# A helical minibinder on a Paragonimus CUB domain

The surface covered by this binder ran across several strands of a CUB domain-containing protein from Paragonimus, spilling onto the neighboring loops and a helix near the N-terminus. It offered a mix of aromatic, polar and charged side chains to a minibinder of 63 residues and four helices.

Target sequence: MIDKFRYLFRFSGQCGSELKNPSGSITQPWYNASRTVTLDCDIVITVPPNMYVQLTVGILEVKSGHNSVVVYEKNPPYKTKLPECPESRPPCSYLFRGNQIRLRLSVVWDYYSQLAFFANYTAVRPTTVCLLQFFLG

Starting binder: MTLEEALAEADRFLEENGLSPVQTARNHRPLAEYLEKKGFSDEQIGQAGQYIREKAHEEVMSQ

Folding the sequences together gives this model.
């Protein structure tokens, strides 16, 4: 019973905020999925200087081209629309070469449109990135 | 109605319909409609959906 409330506290209030912990979890804001909803949600992740952000997606499914998760980087100012990460292919990992990213979650709900997004992030050292790439192939 | 009750009803919905957290996270609408018929608020229904998404994420990441 207490564990259920822990889940909710961890994800409350992320939309419009800046997450500064070296690791954490992110998801879309909660809403009543029986309603027609249009939401835009920005979440900024800032990890320690001289580290990169690794995003590990457990679920990313869009049902239409109007739903998306887009990652904005600062220098260079890249814009990356994340591809789907369905159950049969998780986890999907993405490396962003900088200590700050901004996620833009766009939700346009209609009868068949739903966004499902859940991810973890962690700070990684540039030297660790080289080692991980070598061992993982 | 309380948030704790909404979470318990979400768990019951999954159990009664033979659904996994992942299946429900991929299609939130049936759970949301069920909870709405039970009288939960928009916030509680959204929070219950979020609860199920986190369970689904943990399930996926444990594989």
């Amino acid at each position: 019973m207490i564990d259920k409330f822990r889940y909710l506290f961890r994800f409350s209030g992320q939309c419009g905020s800046e997450l500064k912990n070296p690791s954490g979890s992110i998801t879309q804001p909660w809403y009543n999925a029986s309603r027609t909803v249009t939401l835009d949600c920005d979440i900024v992740i800032t990890v320690p200087p001289n580290m990169y952000v690794q995003l590990t997606v457990g679920i990313l499914e869009v049902k239409s081209g109007h739903n998306s998760v887009v990652v904005y980087e600062k220098n260079p100012p890249y814009k990356t629309k994340l591809p789907e990460c369905p159950e049969s292919r998780p986890p999907c990992s993405y490396l962003f070469r900088g200590n700050q990213i901004r996620l833009r979650l766009s939700v346009v709900w209609d009868y068949y449109s739903q966004l499902a997004f859940f991810a973890n992030y962690t700070a990684v050292r540039p030297t660790t990135v080289c080692l991980l790439q070598f061992f993982l192939g | 109605m309380t948030l704790e009750e909404a979470l318990a009803e979400a768990d019951r919905f999954l159990e009664e319909n033979g659904l996994s957290p992942v299946q429900t996270a991929r299609n939130h609408r049936p759970l949301a409609e069920y909870l709405e018929k039970k009288g939960f608020s928009d916030e509680q229904i959204g929070q219950a959906g979020q609860y199920i998404r986190e369970k689904a994420h943990e399930e996926v990441m444990s594989q």

All structures and binding effects described here came from computation, and none was measured. A script chose the edits, and each variant was built on and compared with the incumbent, the best design up to that point.

## Helix 3 and the target's polar side chains

With H28L, in the binder's helix 3, computed binding went up. His28 had made a backbone hydrogen bond to the target's Gln114, whereas leucine only grazed Gln114 and Ala33. Elsewhere, the binder's Arg53 gained a hydrogen bond to the target's Gln28. The sparse contacts at the edited site did not explain the gain, but H28L was carried forward.

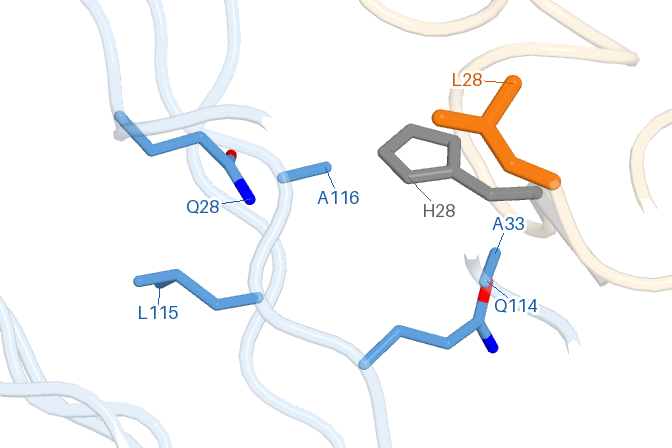
H28L near the target's Ala33 and Gln114, with the old side chain in gray, the new one in orange and target residues in blue. In every panel, a dashed line is a polar contact in that particular model; a bond that most other predictions lack is treated as absent in the text.

The pair E4G and E36L was strongly disfavored by the calculation, which could no longer place the binder reliably. Glu4 had rested against the target's Met1 and Phe5, while Glu36 had hydrogen-bonded to its Ser34 and formed a salt bridge with its Arg35. Glycine can loosen a helix and leucine can make neither polar contact, so either edit might have been responsible.

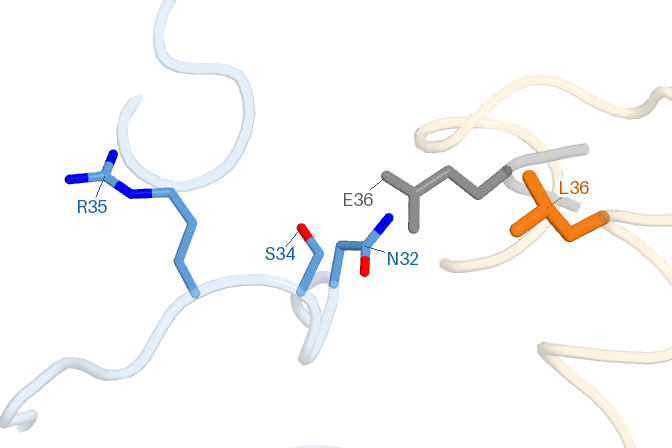
E36L beside the target's Asn32, Ser34 and Arg35.

H57Y, in helix 4, was expected to reduce affinity sharply. His57 had lain against the target's Phe118 and Ala119 and hydrogen-bonded to its Asn120; with tyrosine, no dependable binding arrangement emerged. The longer side chain probably could not fit the same space or reproduce the bonding of the imidazole ring.

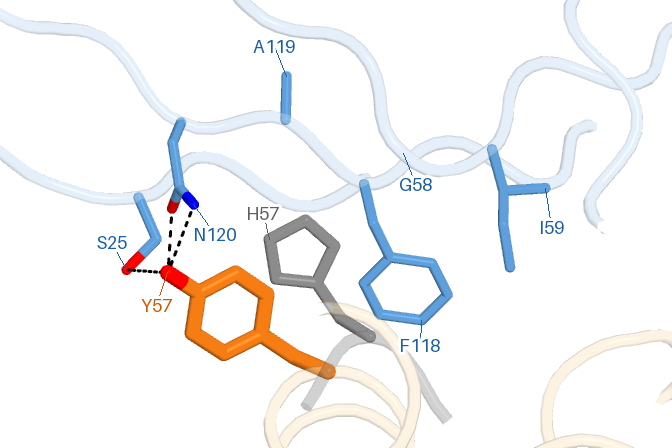
H57Y among the target's Gly58, Phe118, Ala119 and Asn120.

Computed binding went far down with D42E and E54A, leaving the complex uncertain. Asp42 had bonded to the target's Asn32 and Arg35. Glu54 had paired with its Arg10 and touched Tyr7, Phe11 and Phe118. One edit lengthened an acidic side chain and the other removed one, and their effects could not be separated.

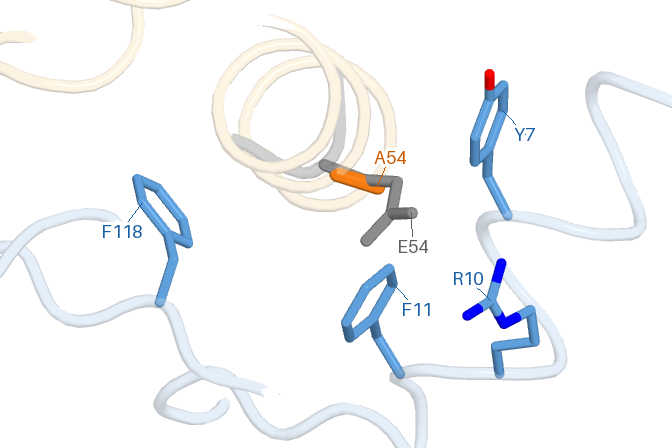
E54A with the target's Tyr7, Arg10, Phe11 and Phe118.

The calculation heavily disfavored R26L with N27H and found no trustworthy placement. Arg26, in helix 2, had formed salt bridges with the target's Glu61 and Glu87, despite sitting near its positive Lys63. Asn27 had only brushed the target's Gln114. Losing the charge that matched those glutamates was a plausible cause, though it was not tested alone.

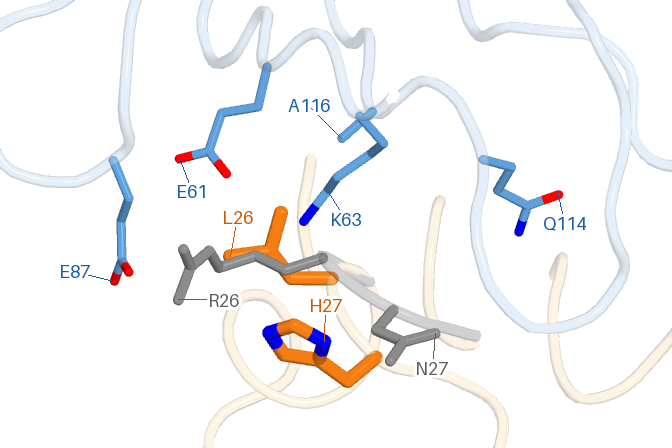
R26L and N27H near the target's Glu61, Lys63, Glu87 and Gln114.

## Helix 1 and the face of helix 4

L3T sent computed binding steeply down. Leu3, in helix 1, had nestled against the target's Phe5 and Leu8, but threonine kept no consistent contact. The binder's Arg53 also lost its bond to the target's Gln28, among other shifts. A short, polar, beta-branched residue may have served both this greasy patch and the binder's own helix less well.

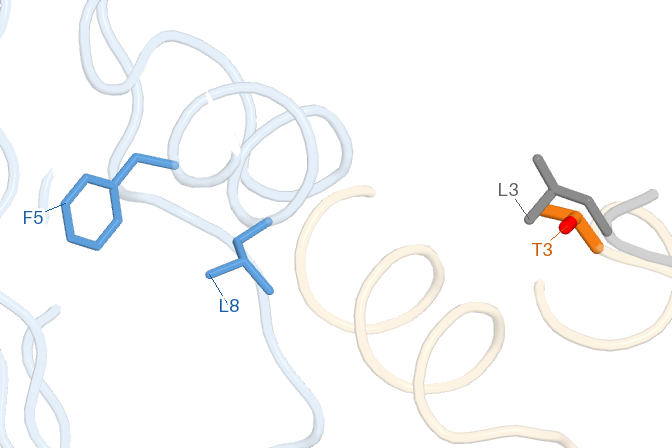
L3T next to the target's Phe5 and Leu8.

Together, Q50N and A56K were expected to reduce affinity greatly. Gln50 had touched the target's Leu8, Thr27 and Trp30 and hydrogen-bonded to Thr27; the shorter asparagine bonded instead to Tyr7, Gln28 and Pro29. Ala56 had grazed the target's Ile59, while lysine grazed its Glu61, and the binder's Arg26 lost its salt bridge to that glutamate. The new hydrogen bonds evidently did not make up for the rearrangement.

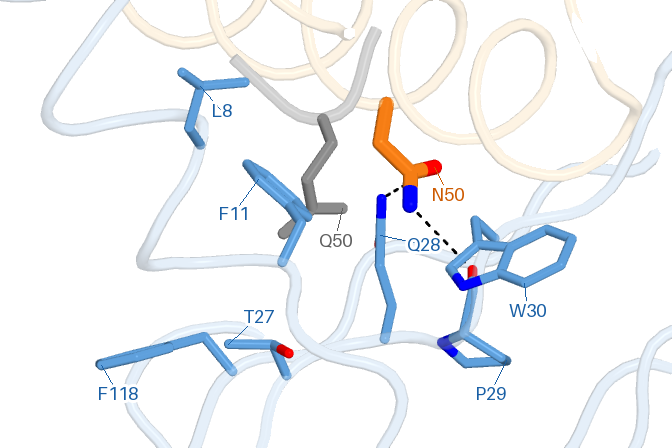
Q50N near the target's Thr27, Gln28, Pro29 and Trp30.

R53L with V60I was favored by the calculation. Leu53 gave up arginine's hydrogen bond to the target's Gln28 but still lay against Gln28 and Phe118, and added Ala116. Ile60 kept valine's contact with the target's Pro90 and lost the one with Gly58. Leucine plausibly suited the nonpolar Ala116 and Phe118, although the credit belonged to the pair. Both edits joined the incumbent.

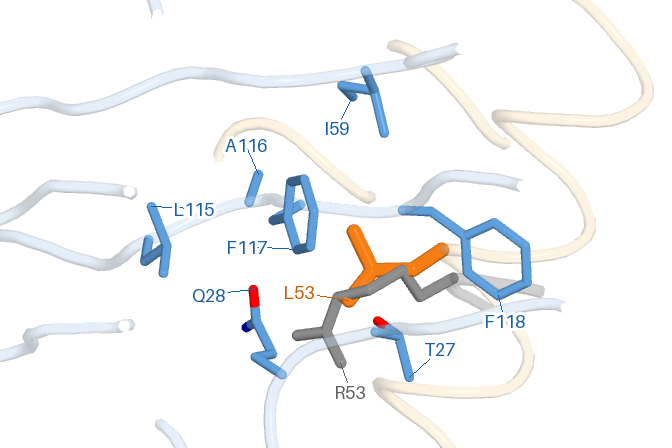
R53L facing the target's Gln28, Ala116 and Phe118.

## Around the target's Gln114 and Trp30

Combining L28T with H57Y drove computed binding far down and left the binder's position unresolved. In the incumbent, Leu28 lay against the target's Gln114 and bonded to it through the backbone, while His57 hydrogen-bonded to Asn120 and the backbone of Gly58. Tyrosine had already done comparable damage alone, so this said little about threonine.

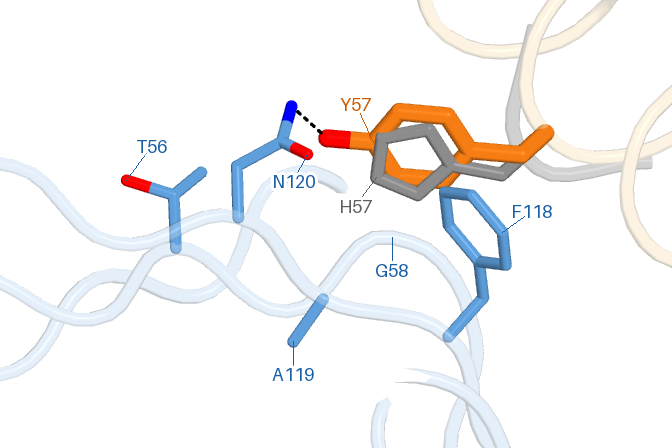
H57Y with the target's Gly58, Phe118 and Asn120.

L28E with Y51V left computed binding essentially unchanged, and the incumbent stayed. Glu28 preserved both the packing and the backbone bond with the target's Gln114, and Val51 gave up only tyrosine's faint contact with its Lys4. A backbone bond needs no particular side chain, which may explain why a charged residue could stand in for leucine.

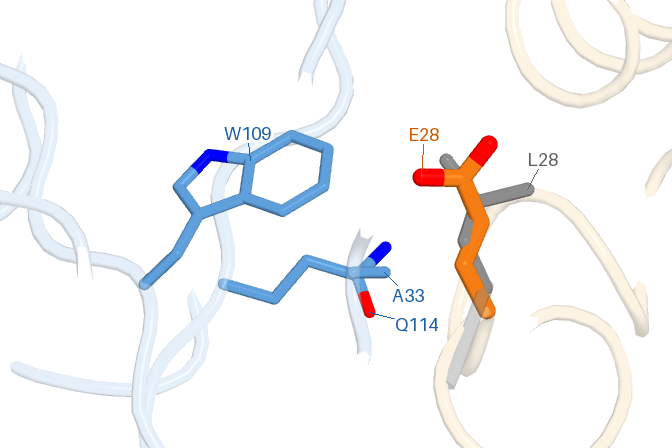
L28E beside the target's Ala33, Trp109 and Gln114.

A25L and D42L were strongly disfavored by the calculation, with no credible complex emerging. Ala25 had made a backbone hydrogen bond to the target's Gln114, a close approach that leucine might have crowded. Leucine at position 42 also could not replace aspartate's hydrogen bond to the target's Asn32 or its salt bridge with Arg35.

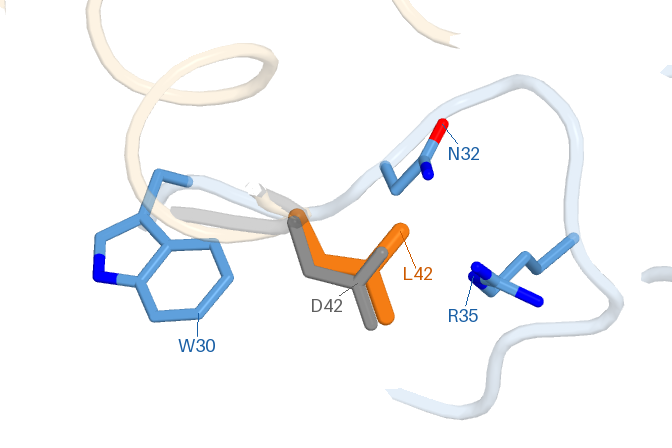
D42L, with the variant laid onto the earlier design's pose, near the target's Trp30, Asn32 and Arg35.

Q47M was expected to leave affinity about where it was. Methionine leaned on the target's Trp30 just as glutamine had, suggesting that a flexible side chain of this size was enough, polar or not. The incumbent kept Gln47.

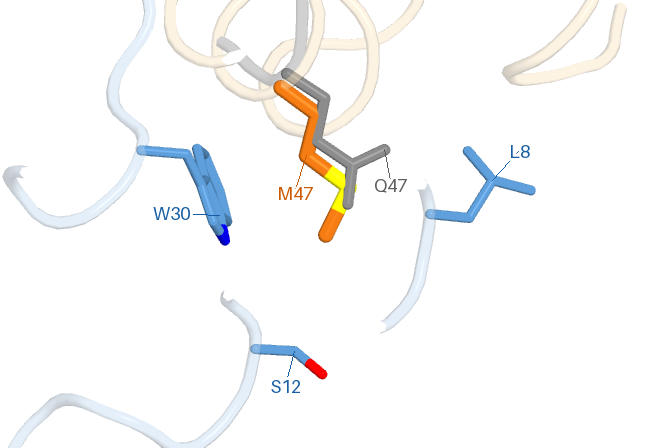
Q47M with the target's Leu8, Ser12 and Trp30.

Computed binding fell a long way with E43L and L53K, and the binder had no well-defined placement. Glu43 had touched the target's Trp30, and Leu53 its Gln28, Ala116 and Phe118. Lysine may have suited that largely nonpolar site poorly, but arginine had once been accommodated there, so charge alone was an incomplete explanation and E43L remained a suspect.

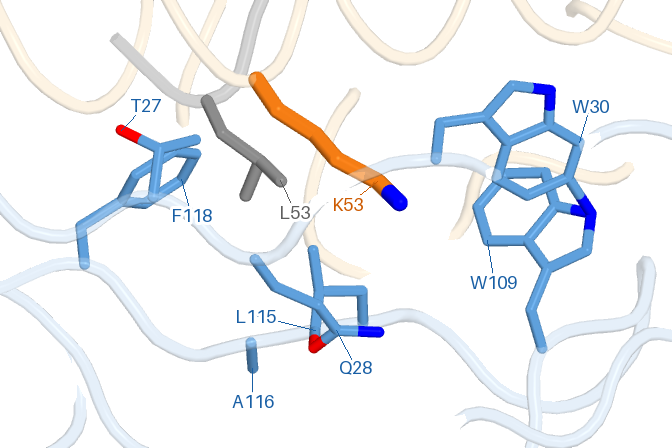
L53K among the target's Gln28, Ala116 and Phe118.

For R29L with Y51K, the expectation was a large reduction in affinity, and the modelled arrangement was unreliable. Arg29 had reached the target's Ser34 and Tyr111 and hydrogen-bonded to the Tyr111 backbone, which a leucine side chain cannot do. Tyr51 had only skimmed the target's Lys4, but lysine there might have introduced repulsion.

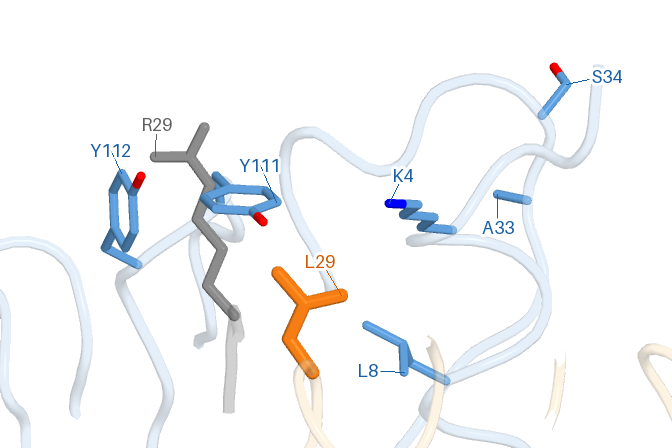
R29L near the target's Ser34 and Tyr111.

The calculation strongly disfavored A25R with G46Y and could not settle on a complex. Ala25 had held its backbone bond to the target's Gln114, and Gly46 had sat just within reach of its Trp30, Tyr31 and Asn32. Both edits put large side chains where the chains ran close, so crowding at either site was plausible.

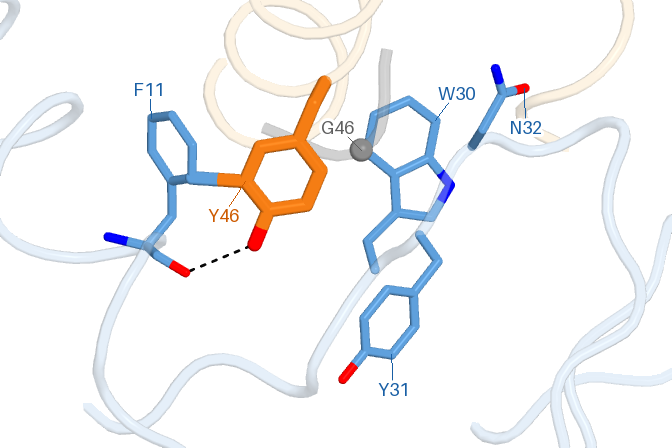
G46Y beside the target's Trp30, Tyr31 and Asn32.

## Helices 1 and 4, from the target's Trp30 to Ile59

With L3H and L7N, computed binding went down markedly. Neither leucine had a persistent target contact in this incumbent; His3 reached the target's Trp30, and Asn7 made no lasting contact. The interface did not account for the drop. As with L3T, replacing leucine with a polar residue may have unsettled helix 1 itself.

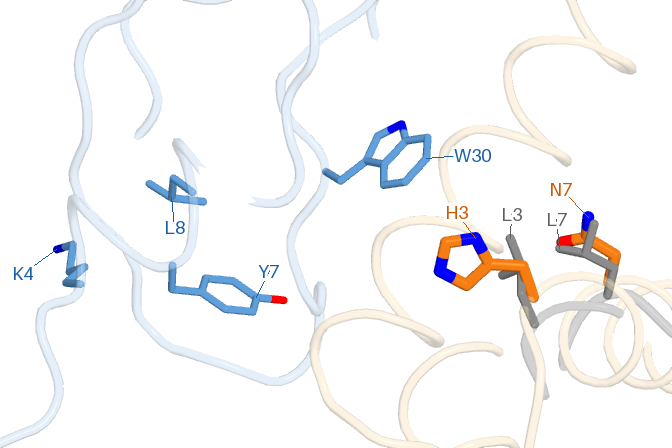
L3H and L7N near the target's Lys4, Leu8 and Trp30.

G46N with G49I was expected to enhance affinity. Asn46 settled against the target's Trp30, which glycine had only grazed, and Ile49 lightly met its Gln28, where glycine had made no regular contact. The binder's Asn27 and Arg29 gained hydrogen bonds to the target's Lys63 and Asp110 backbone, respectively, while its Glu36 lost a salt bridge with Arg35. Replacing the glycines may have filled space and stiffened helix 4. Both edits were carried forward.

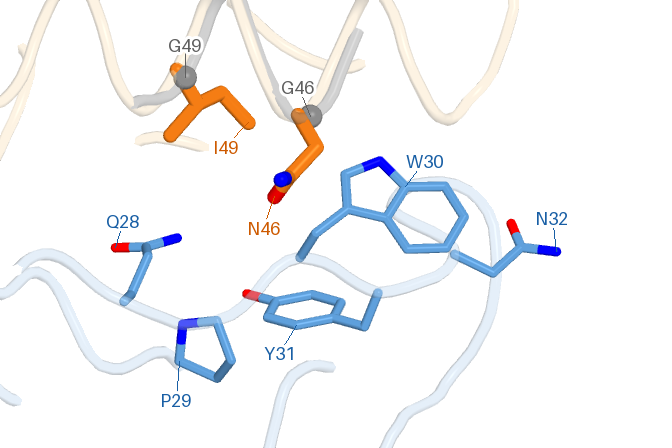
G46N and G49I along the target's Gln28, Pro29 and Trp30.

I49A with H57T was heavily disfavored by the calculation and gave no convincing complex. Ile49 had only a light contact with the target's Gln28, whereas His57 had hydrogen-bonded to its Asn120 and the backbones of Gly58 and Phe118. Threonine was probably too short to span those partners, though the alanine might also have contributed.

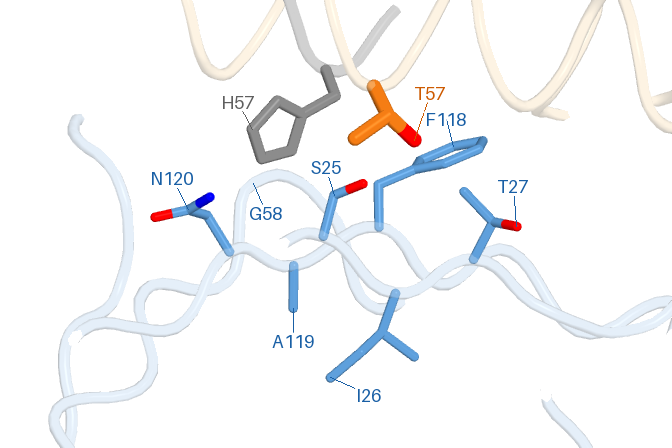
H57T among the target's Gly58, Phe118 and Asn120.

A56N brought computed binding down sharply. Ala56 had fitted against the target's Ile59, a contact that asparagine did not maintain, and the binder's Ala32 lost touch with the target's Trp109, among other changes. Taken with the earlier lysine variant, this suggested that a small nonpolar residue suited the spot.

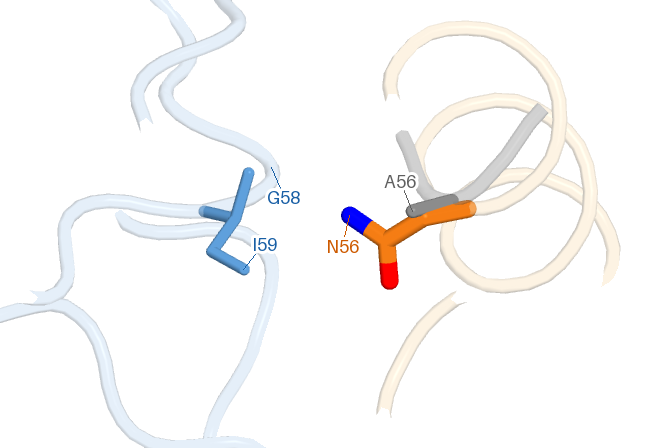
A56N next to the target's Gly58 and Ile59.

## The whole interface

The best design carried H28L, G46N, G49I, R53L and V60I. Its computed binding was far above that of the starting binder, and its interface was predicted with confidence.

Final binder: MTLEEALAEADRFLEENGLSPVQTARNLRPLAEYLEKKGFSDEQINQAIQYILEKAHEEIMSQ

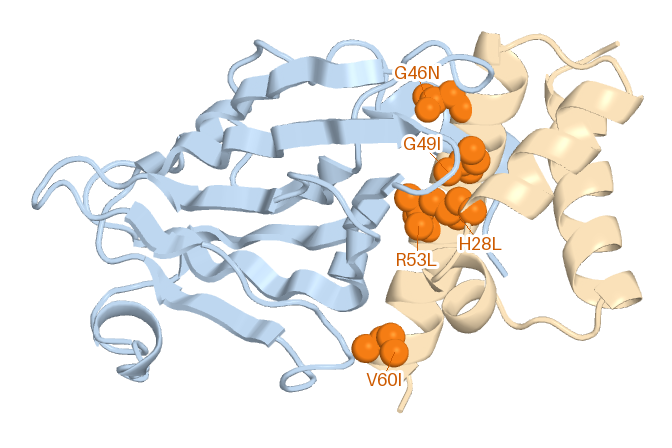
The final complex, with the target in pale blue, the binder in pale orange and side chains that differ from the start as orange spheres.

The predictions favored an interface carried largely by helix 4. The clearest preferences there were histidine at binder position 57, bonding to the target's Gly58, Phe118 and Asn120, and alanine at 56 against its Ile59. With support only from paired edits, they also favored leucine at 53 over the target's Ala116 and Phe118, isoleucine at 60, and asparagine and isoleucine in place of the glycines at 46 and 49, near its Trp30 and Gln28.

Around that core, the binder's Ala25, Arg26 and Leu28 made backbone bonds to the target's Gln114. Arg26 also paired with the target's Glu87, Arg29 bonded to its Asp110 backbone, Asp42 to its Asn32, and Glu54 paired with its Arg10. These charged residues were changed only alongside others, so their individual importance remained an inference. Positions 28, 47 and 51 allowed some latitude.

The calculations argued against replacing His57, placing larger polar residues at 56 or making Leu3 polar. More tentatively, they disfavored bulk at 25, shortening Gln50, and trading the charged contacts for nonpolar side chains.